# Redesigning a nanobody interface on thioredoxin

## The two sequences and the site

Target, thioredoxin (possibly one domain of it): MAVAVTTDQTFENDTAKGVTLTDFWATWCGPCRMQSPVVEQLSQEMDNVTFNKMDVDQNPNTAQQFGIMSIPTLLVKKDGEVVDSIVGYHSKEQLQKILDQYL

Starting binder, a 114-residue nanobody: DVQLQESGGGLVQAGGSLRLSCAASGSISSFEVVGWWRQAPGKEREFVARIYKSGTIELADSVKGRFTISIDSAENTLALQMNRLKPEDTAVYYCFAASLRMYWGQGTQVTVSS

The predicted pose of the binder on its target:
């Protein structure tokens, strides 16, 4: 599946069920530009995870609420609860291994 | 670790002006983006203005023509000049600076009386 856009207003609903991964990014973040294609590729290979992205410049409140102080950060929730916070660039294989722990 | 400290808030009548300043413990010109957000009582924090390392400036539509953002490299401060203030501008104003890590100040209260 494709990576869906989530916002401060929709985040709780977009991450309420199942295993979700949310890519917190900004246009000024160099490593985010390397991380985003990896997340897109993984979203097409893993049907059992919901993948989202959130622009922290447009949506500052969610990052603050969940204590996300660095980007890229990939926030993993299971059935609405945070189970992992992956800070910094990670390869597709690293992310798949991490996500498999929660399935 | 970077610390941000806002100053310049206060009470002002509608139509008046205030200048906010944000001092940083590190070099303010080294961040990819610096800016101002505000939060009115009972509302979420909203974007006001930012300046990118490239020099590109963005302002929220609600403040265009009234607010000006600038960096004073000699003083190592980020400034927000607020003119023609309205009661709707009443909020806590937060300084923001980011590269890979994002930093917020503690905020300064701006109150605009009608």
């Amino acid at each position: 599946m494709a990576v869906a856009v989530t916002t401060d207003q929709t985040f709780e609903n977009d991450t309420a069920k199942g295993v979700t991964l949310t890519d917190f990014w900004a246009t000024w973040c160099g490593p985010c530009r390397m991380q985003s294609p990896v997340v897109e590729q993984l979203s097409q290979e893993m049907d059992n995870v919901t993948f989202n992205k959130m622009d922290v410049d447009q949506n500052p409140n969610t990052a603050q609420q969940f204590g996300i102080m660095s980007i890229p950060t990939l926030l993993v929730k299971k059935d609405g609860e945070v189970v992992d916070s992956i800070v910094g660039y990670h390869s597709k294989e690293q992310l798949q291994k991490i996500l498999d722990q929660y399935l | 670790d970077v610390q941000l400290q806002e100053s310049g808030g206060g009470l002002v009548q509608a139509g008046g002006s205030l200048r906010l300043s944000c001092a940083a413990s590190g070099s303010i010109s080294s961040f990819e983006v610096v800016g101002w957000w505000r939060q009115a009582p009972g509302k979420e924090r909203e974007f006001v203005a930012r300046i990118y390392k490239s020099g590109t400036i963005e302002l929220a539509d609600s403040v265009k023509g009234r607010f000006t953002i600038s960096i004073d490299s000699a003083e190592n401060t980020l400034a927000l000049q607020m003119n023609r203030l309205k009661p709707e501008d009443t909020a806590v104003y937060y300084c923001f600076a980011a590269s890979l890590r994002m930093y917020w100040g503690q905020g300064t209260q701006v109150t605009v009386s009608s």

Every structure and every outcome described here is a computed prediction; none comes from a binding experiment. Residues are numbered sequentially along each chain, not by an antibody scheme.

Thioredoxin reduces disulfide bonds through a pair of cysteines, here Cys29 and Cys32, and the modelled site lies beside them. Its center is target Trp28, a large exposed aromatic. Around it are target Pro31, a greasy loop patch of Val56, Ile68, Met69 and Ile71, the acidic Asp57, and a helical edge with Pro60 and Asn61.

In the starting design, four binder residues lie against target Trp28: Glu32 and Val33 from CDR1, Tyr52 from CDR2 and Ala98 from CDR3. Binder Arg50 forms a salt bridge with target Asp57. Further along CDR3, Leu100 covers target Pro31 and Met102 sits on the greasy patch, and each also pairs backbone to backbone, with target Ile71 and Met69 respectively. The framework residues Trp37, Glu44, Arg45 and Trp104 reach the helical edge.

## CDR3 over Trp28 and Pro31

Step 1 combines three neighboring changes in CDR3: Ala98→Val, Ser99→Asn and Leu100→Lys. For this variant, predicted affinity for the target falls relative to the working design, which at this point is the starting design. Before the changes, Ala98 rests on target Trp28, Ser99 just reaches Trp28 and Ile71, and Leu100 covers Pro31. The variant has no reliable modelled pose, so its new contacts cannot be read. One likely factor is the charge that lysine brings to a place where leucine makes a greasy contact, but the three changes are not separated. The working design is unchanged.

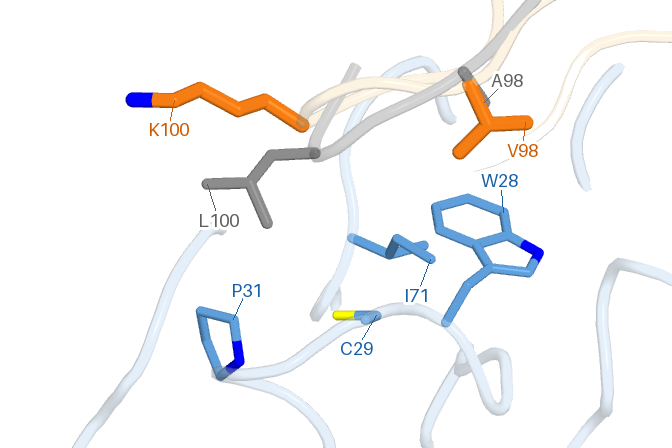
Ala98→Val and Leu100→Lys laid onto the earlier design's pose, with target Trp28, Cys29, Pro31 and Ile71; the old side chains are gray, the new ones orange and the target's residues blue. Here and below, any dashes link polar atoms that lie close in one sampled model; a bond that most other predictions lack is treated as absent in the text.

Step 2 makes a single change, Ser99→Tyr. With it in place, the binder plausibly binds the target worse, according to the prediction. The serine makes only slight contact with target Trp28 and Ile71, so little is there to lose. The tyrosine is not placed with confidence, and the contacts do not explain the drop. Ser99 stays.

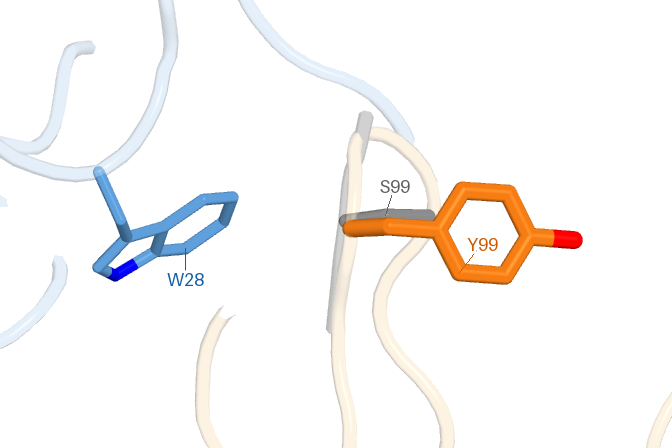
Ser99→Tyr beside target Trp28.

Step 3 pairs a CDR2 change, Tyr52→Asn, with Ser99→Ala in CDR3. Scoring the pair suggests poorer binding to the target. Tyr52 lies against target Trp28 beforehand, and no dependable pose shows what replaces that contact. Asparagine is smaller, polar and not aromatic, so a weaker partnership with the tryptophan is a reasonable inference, though the alanine may contribute too. Neither change is kept.

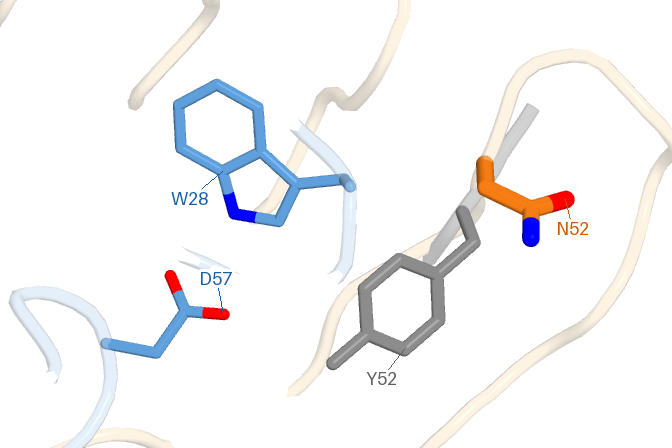
Tyr52→Asn with target Trp28 and Asp57.

Step 4 returns to the CDR3 trio with larger, greasier side chains: Ala98→Met, Ser99→Trp and Leu100→Phe. Together they appear to impair predicted binding to the target. The same three contacts are at stake as in step 1, and again the model gives no pose firm enough to interpret. Added bulk may be hard to fit where Ala98 meets target Trp28, but the trio does not show which member matters. The starting design remains the working design.

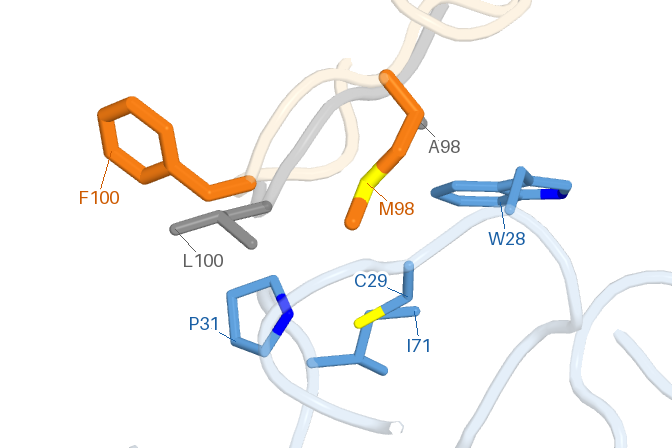
Ala98→Met and Leu100→Phe with target Trp28, Cys29, Pro31 and Ile71.

## CDR2 beside Asp57, with CDR3 alongside

Step 5 changes both sides of the site: Arg50→Lys and Tyr52→Arg in CDR2, with Ser99→Trp in CDR3. The binder with these changes is a stronger predicted hit than the working design, and all three are carried forward. Lys50 keeps the salt bridge to target Asp57 but loses the arginine's packing and its hydrogen bond to the Asp57 backbone. Arg52 still lies against target Trp28, while Trp99 only grazes it. Elsewhere, the binder's Trp37 side chain gains a hydrogen bond to the Asp57 backbone, Arg45 settles on Pro60 and Phe96 on Trp28. These gains may account for the improvement, but no single change can be credited.

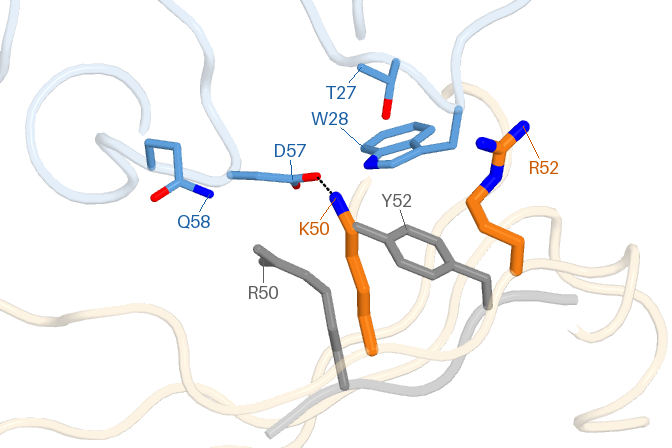
Arg50→Lys and Tyr52→Arg with target Thr27, Trp28, Asp57 and Gln58.

Step 6 makes two changes in CDR3, Phe96→Leu and Trp99→Phe. For this variant, predicted affinity for the target rises relative to the working design, and both changes are carried forward. The contacts do not explain why. Leu96 no longer holds a steady contact with the target, where Phe96 lay against Trp28. Phe99 touches Trp28 as lightly as Trp99 did, and binder Met102 loses its contact with target Ser70.

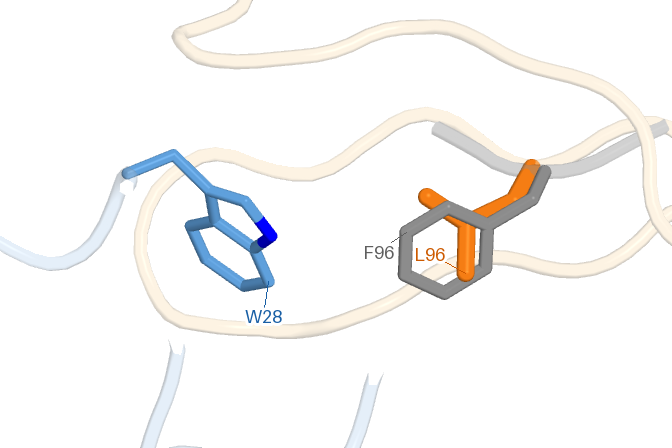
Phe96→Leu beside target Trp28.

Step 7 makes three changes: Lys50→Arg, Arg52→Phe and Phe99→Ser. With them in place, the binder plausibly binds the target much worse, by the model's estimate. On paper several contacts look sound: Arg50 keeps the salt bridge to target Asp57, Phe52 lies against Trp28 and removes a positive charge from near target Arg33, and Ser99 still touches Trp28. Binder Trp37 does lose its packing on Asp57, but that seems a small loss beside so large a drop. Lys50, Arg52 and Phe99 all stay.

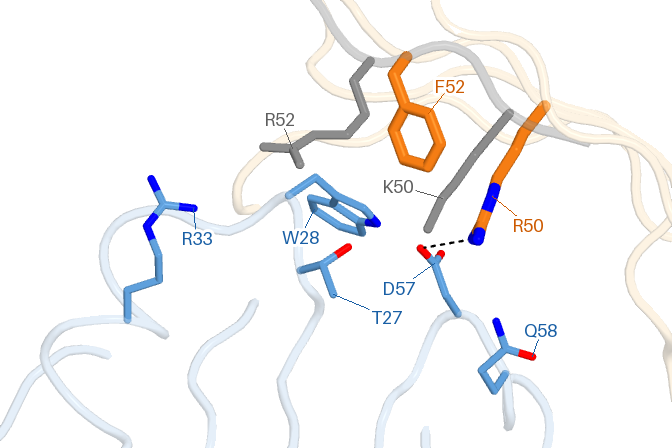
Lys50→Arg and Arg52→Phe with target Thr27, Trp28, Arg33, Asp57 and Gln58.

## The greasy patch and the edges of Trp28

Step 8 is a single change near the end of CDR3, Met102→Lys. Scoring it suggests much poorer binding to the target. Met102 lies against target Trp28 and Met69 and pairs with the Met69 backbone. The lysine variant has no trustworthy pose, but a charged side chain is a poor match for these greasy neighbors, which probably contributes. Met102 is retained.

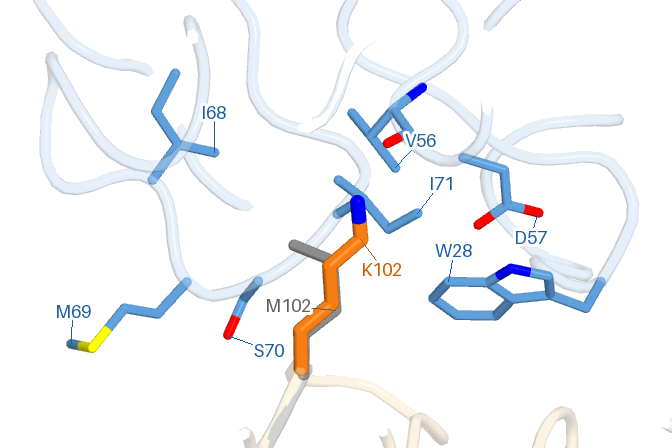
Met102→Lys laid onto the earlier design's pose, with target Trp28, Val56, Asp57, Ile68, Met69, Ser70 and Ile71.

Step 9 is a single change in CDR1, Glu32→Thr. It appears to impair predicted binding to the target severely. Glu32 lies along target Trp28 in the working design, and the threonine's position is not modelled with confidence. Threonine is shorter and uncharged, so it may cover less of the tryptophan, although that alone hardly accounts for the size of the fall. Glu32 stays.

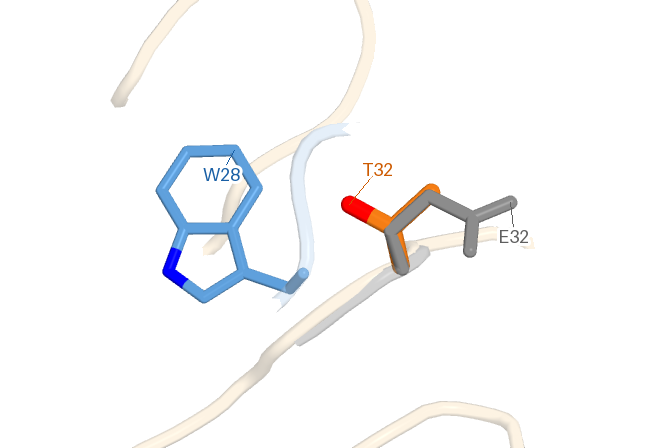
Glu32→Thr laid onto the earlier design's pose, with target Trp28.

Step 10 is a single change at the CDR3 tip, Phe99→Gly. The binder with this glycine is a far weaker predicted hit than the working design. Phe99 makes only light contact with target Trp28, so the visible contact is too small to explain the loss. Removing the whole aromatic side chain may matter in ways the contacts do not show, and no reliable pose is available to check. Phe99 remains.

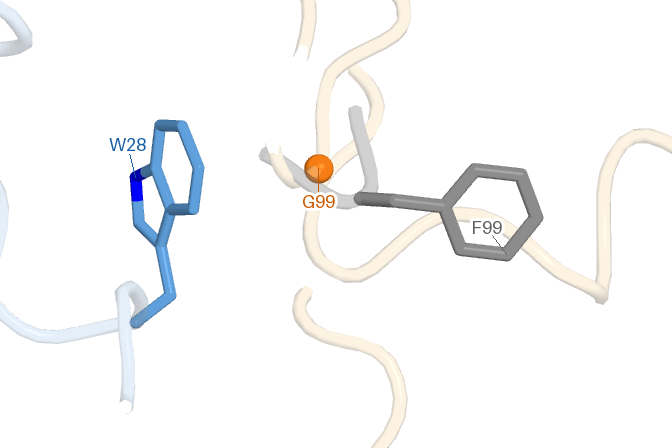
Phe99→Gly beside target Trp28.

## CDR2 near Arg33, and the Pro31 contact

Step 11 is a single change in CDR2, Arg52→Pro. For this variant, predicted affinity for the target rises relative to the working design, and the proline is carried forward. In the working design, binder Arg52 sits near target Arg33, two positive charges close together. Pro52 makes no steady contact of its own, so the likeliest benefit is the removal of that repulsion.

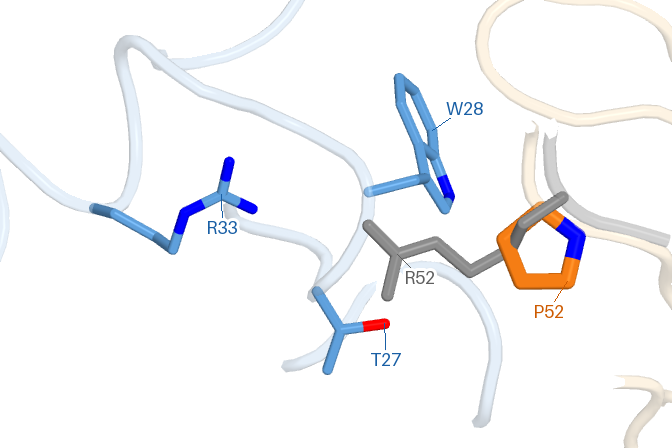
Arg52→Pro with target Thr27, Trp28 and Arg33.

Step 12 pairs Lys50→Arg in CDR2 with Leu100→Ser in CDR3. With both in place, the binder plausibly binds the target far worse, as predicted. Arg50 keeps both its packing and its salt bridge with target Asp57. Ser100 keeps the backbone pairing with Ile71 but loses the contact with Pro31. Serine is small and polar, so the missing greasy contact is a plausible cause, though the arginine is not cleared. Neither change is kept.

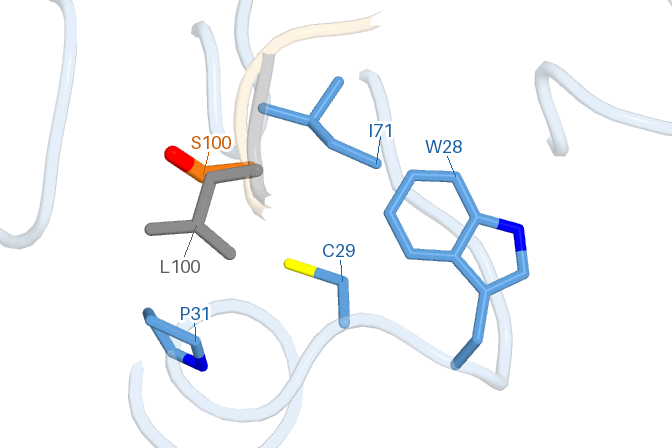
Leu100→Ser with target Trp28, Cys29, Pro31 and Ile71.

Step 13 pairs Lys50→Arg with Phe99→Ser. Scoring this combination suggests much poorer binding to the target. Lys50 packs on target Asp57 and bridges to it, while Phe99 lightly touches Trp28; neither replacement has a dependable pose. Arginine carries the same charge as lysine, so charge does not explain the result, and the two changes are not separated. The working design stands.

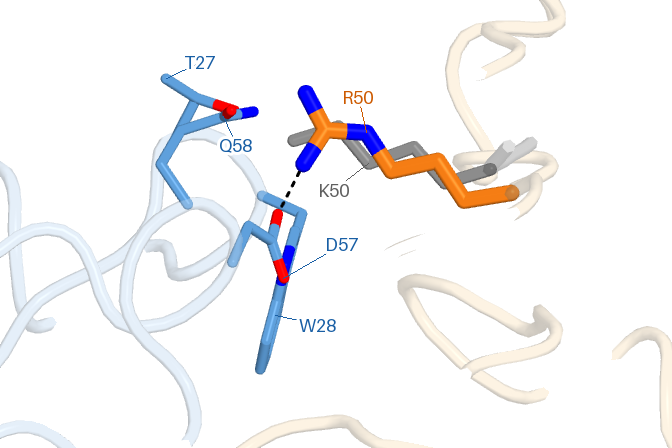
Lys50→Arg with target Thr27, Trp28, Asp57 and Gln58.

## Ala98 and the far end of CDR3

Step 14 is a single change, Ala98→Ile. It appears to impair predicted binding to the target severely. Ala98 lies directly against target Trp28. Isoleucine is just as greasy but considerably larger, so crowding is the likely problem, though no firm pose confirms it. The alanine stays.

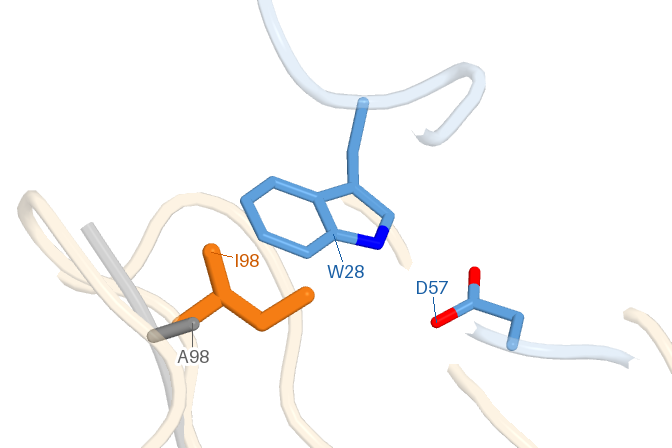
Ala98→Ile laid onto the earlier design's pose, with target Trp28 and Asp57.

Step 15 changes two neighbors, Arg101→Met and Met102→Phe. The binder carrying both is a far weaker predicted hit than the working design. The modelled contacts point the other way: Met101 reaches target Met69 and Ser70, and Phe102 spreads over Trp28, Val56, Met69, Ser70 and Ile71 while keeping the backbone pairing with Met69. More contact does not bring a better prediction here, and the contacts do not say why. Arg101 and Met102 remain.

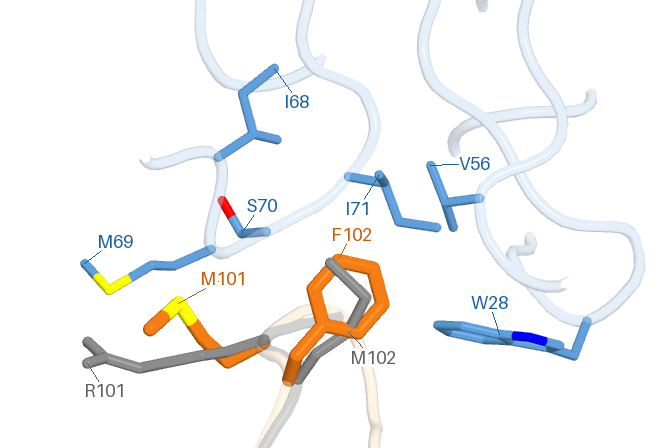
Arg101→Met and Met102→Phe with target Trp28, Val56, Ile68, Met69, Ser70 and Ile71.

## Combined changes across the three loops

Step 16 makes one change in each loop: Val33→Phe, Lys50→Arg and Arg101→Asn. For this variant, predicted affinity for the target falls steeply relative to the working design. Val33 lies against target Trp28, Lys50 holds Asp57 and Arg101 lies against Met69. None of the replacements is confidently placed. A ring much larger than valine may crowd the tryptophan, but the result cannot be assigned to one position. All three residues stay.

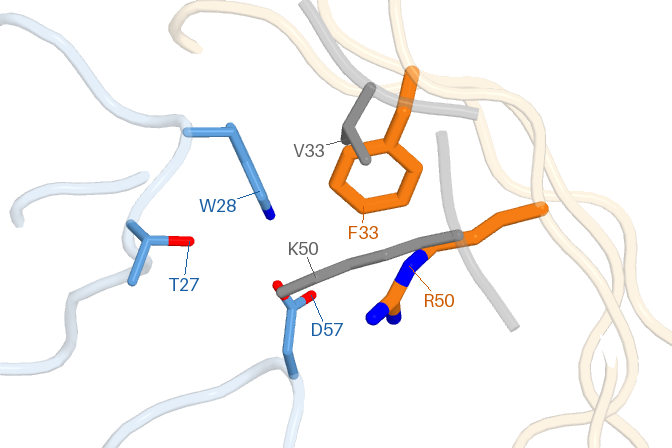
Val33→Phe and Lys50→Arg with target Thr27, Trp28 and Asp57.

Step 17 combines Lys50→Arg, Leu100→Asp and Arg101→Met. With these in place, the binder plausibly binds the target far worse, again as a prediction. Leu100 covers target Pro31 beforehand, and a charged aspartate is an unlikely substitute for that greasy contact. The pose is unreliable, and the other two changes may also contribute. Nothing is carried forward.

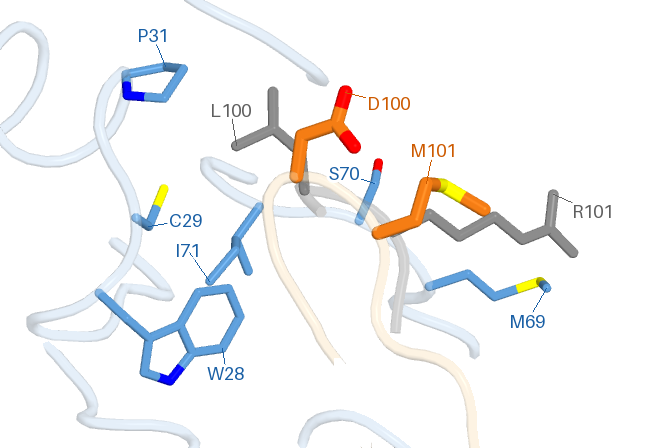
Leu100→Asp and Arg101→Met with target Trp28, Cys29, Pro31, Met69, Ser70 and Ile71.

Step 18 combines Glu32→Phe, Lys50→Tyr and Phe99→Ile. Scoring the trio suggests much poorer binding to the target. By this stage Glu32 and Phe99 only skim target Trp28, whereas Lys50 both packs on Asp57 and bridges to it. Tyrosine has no positive charge to offer the aspartate, so losing that salt bridge is a probable factor, without being isolated. The working design is again unchanged.

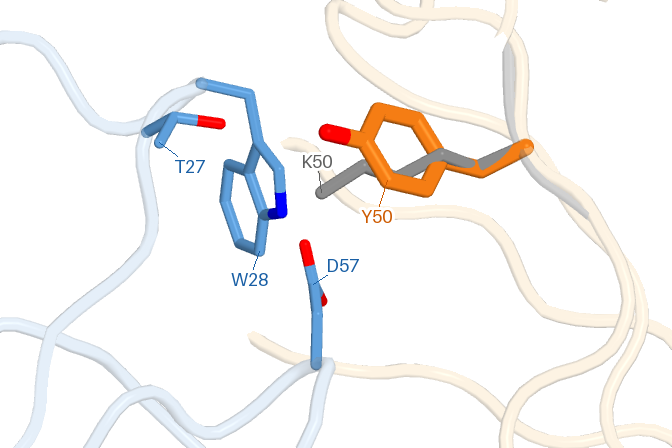
Lys50→Tyr laid onto the earlier design's pose, with target Thr27, Trp28 and Asp57.

## The final design

The design from step 11 is the overall best, and its predicted binding is far better than that of the starting design. It differs from the start by Arg50→Lys, Tyr52→Pro, Phe96→Leu and Ser99→Phe.

Final binder: DVQLQESGGGLVQAGGSLRLSCAASGSISSFEVVGWWRQAPGKEREFVAKIPKSGTIELADSVKGRFTISIDSAENTLALQMNRLKPEDTAVYYCLAAFLRMYWGQGTQVTVSS

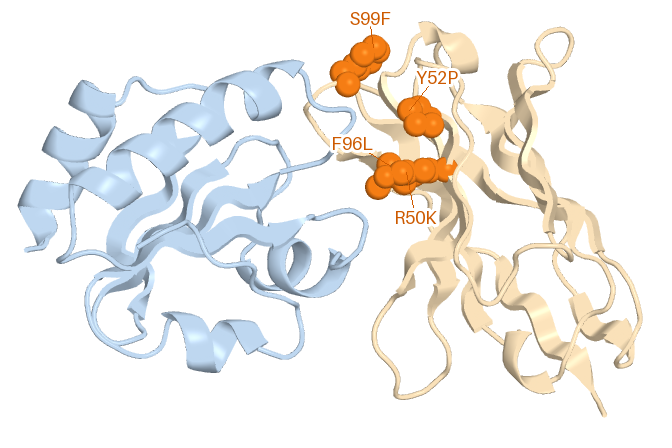
The whole final complex, with the target in pale blue, the binder in pale orange and the side chains that differ from the start shown as orange spheres.

## What this site wants from a binder

The predictions favor a small side chain facing target Trp28 at position 98. Alanine outranks isoleucine in a direct comparison, and the variants with valine or methionine, which carry other changes too, also fall. Val33 shares this surface, and its one larger replacement, phenylalanine, appears only in a losing combination.

Beside target Pro31, position 100 favors leucine. Lysine, phenylalanine, serine and aspartate all appear in variants that rank lower, always with other changes. Position 102 favors methionine over the greasy patch: lysine fails there alone, and phenylalanine fails alongside a change at 101, despite broader contact. Arg101 is best left in place, though its replacements are never tested alone.

Target Asp57 calls for a positive charge at position 50. Lysine is the favored choice, but its advantage over arginine is never isolated. At position 52, proline outranks arginine directly, which argues against placing a positive charge near target Arg33. Proline and the original tyrosine are never compared head to head.

Position 99 favors phenylalanine in the final setting, where glycine alone is much worse. The preference may depend on the surrounding residues, since tyrosine ranks below serine in the starting design. Glu32 is worth keeping, as threonine alone costs a great deal. Leucine at 96 enters only together with Phe99, so its own value is unknown.

Framework residues Trp37, Glu44 and Arg45 hold the edge around target Asp57, Pro60 and Asn61, and none of them is varied. Glu44 still sits near target Asp8, a pairing of like charges that remains untested.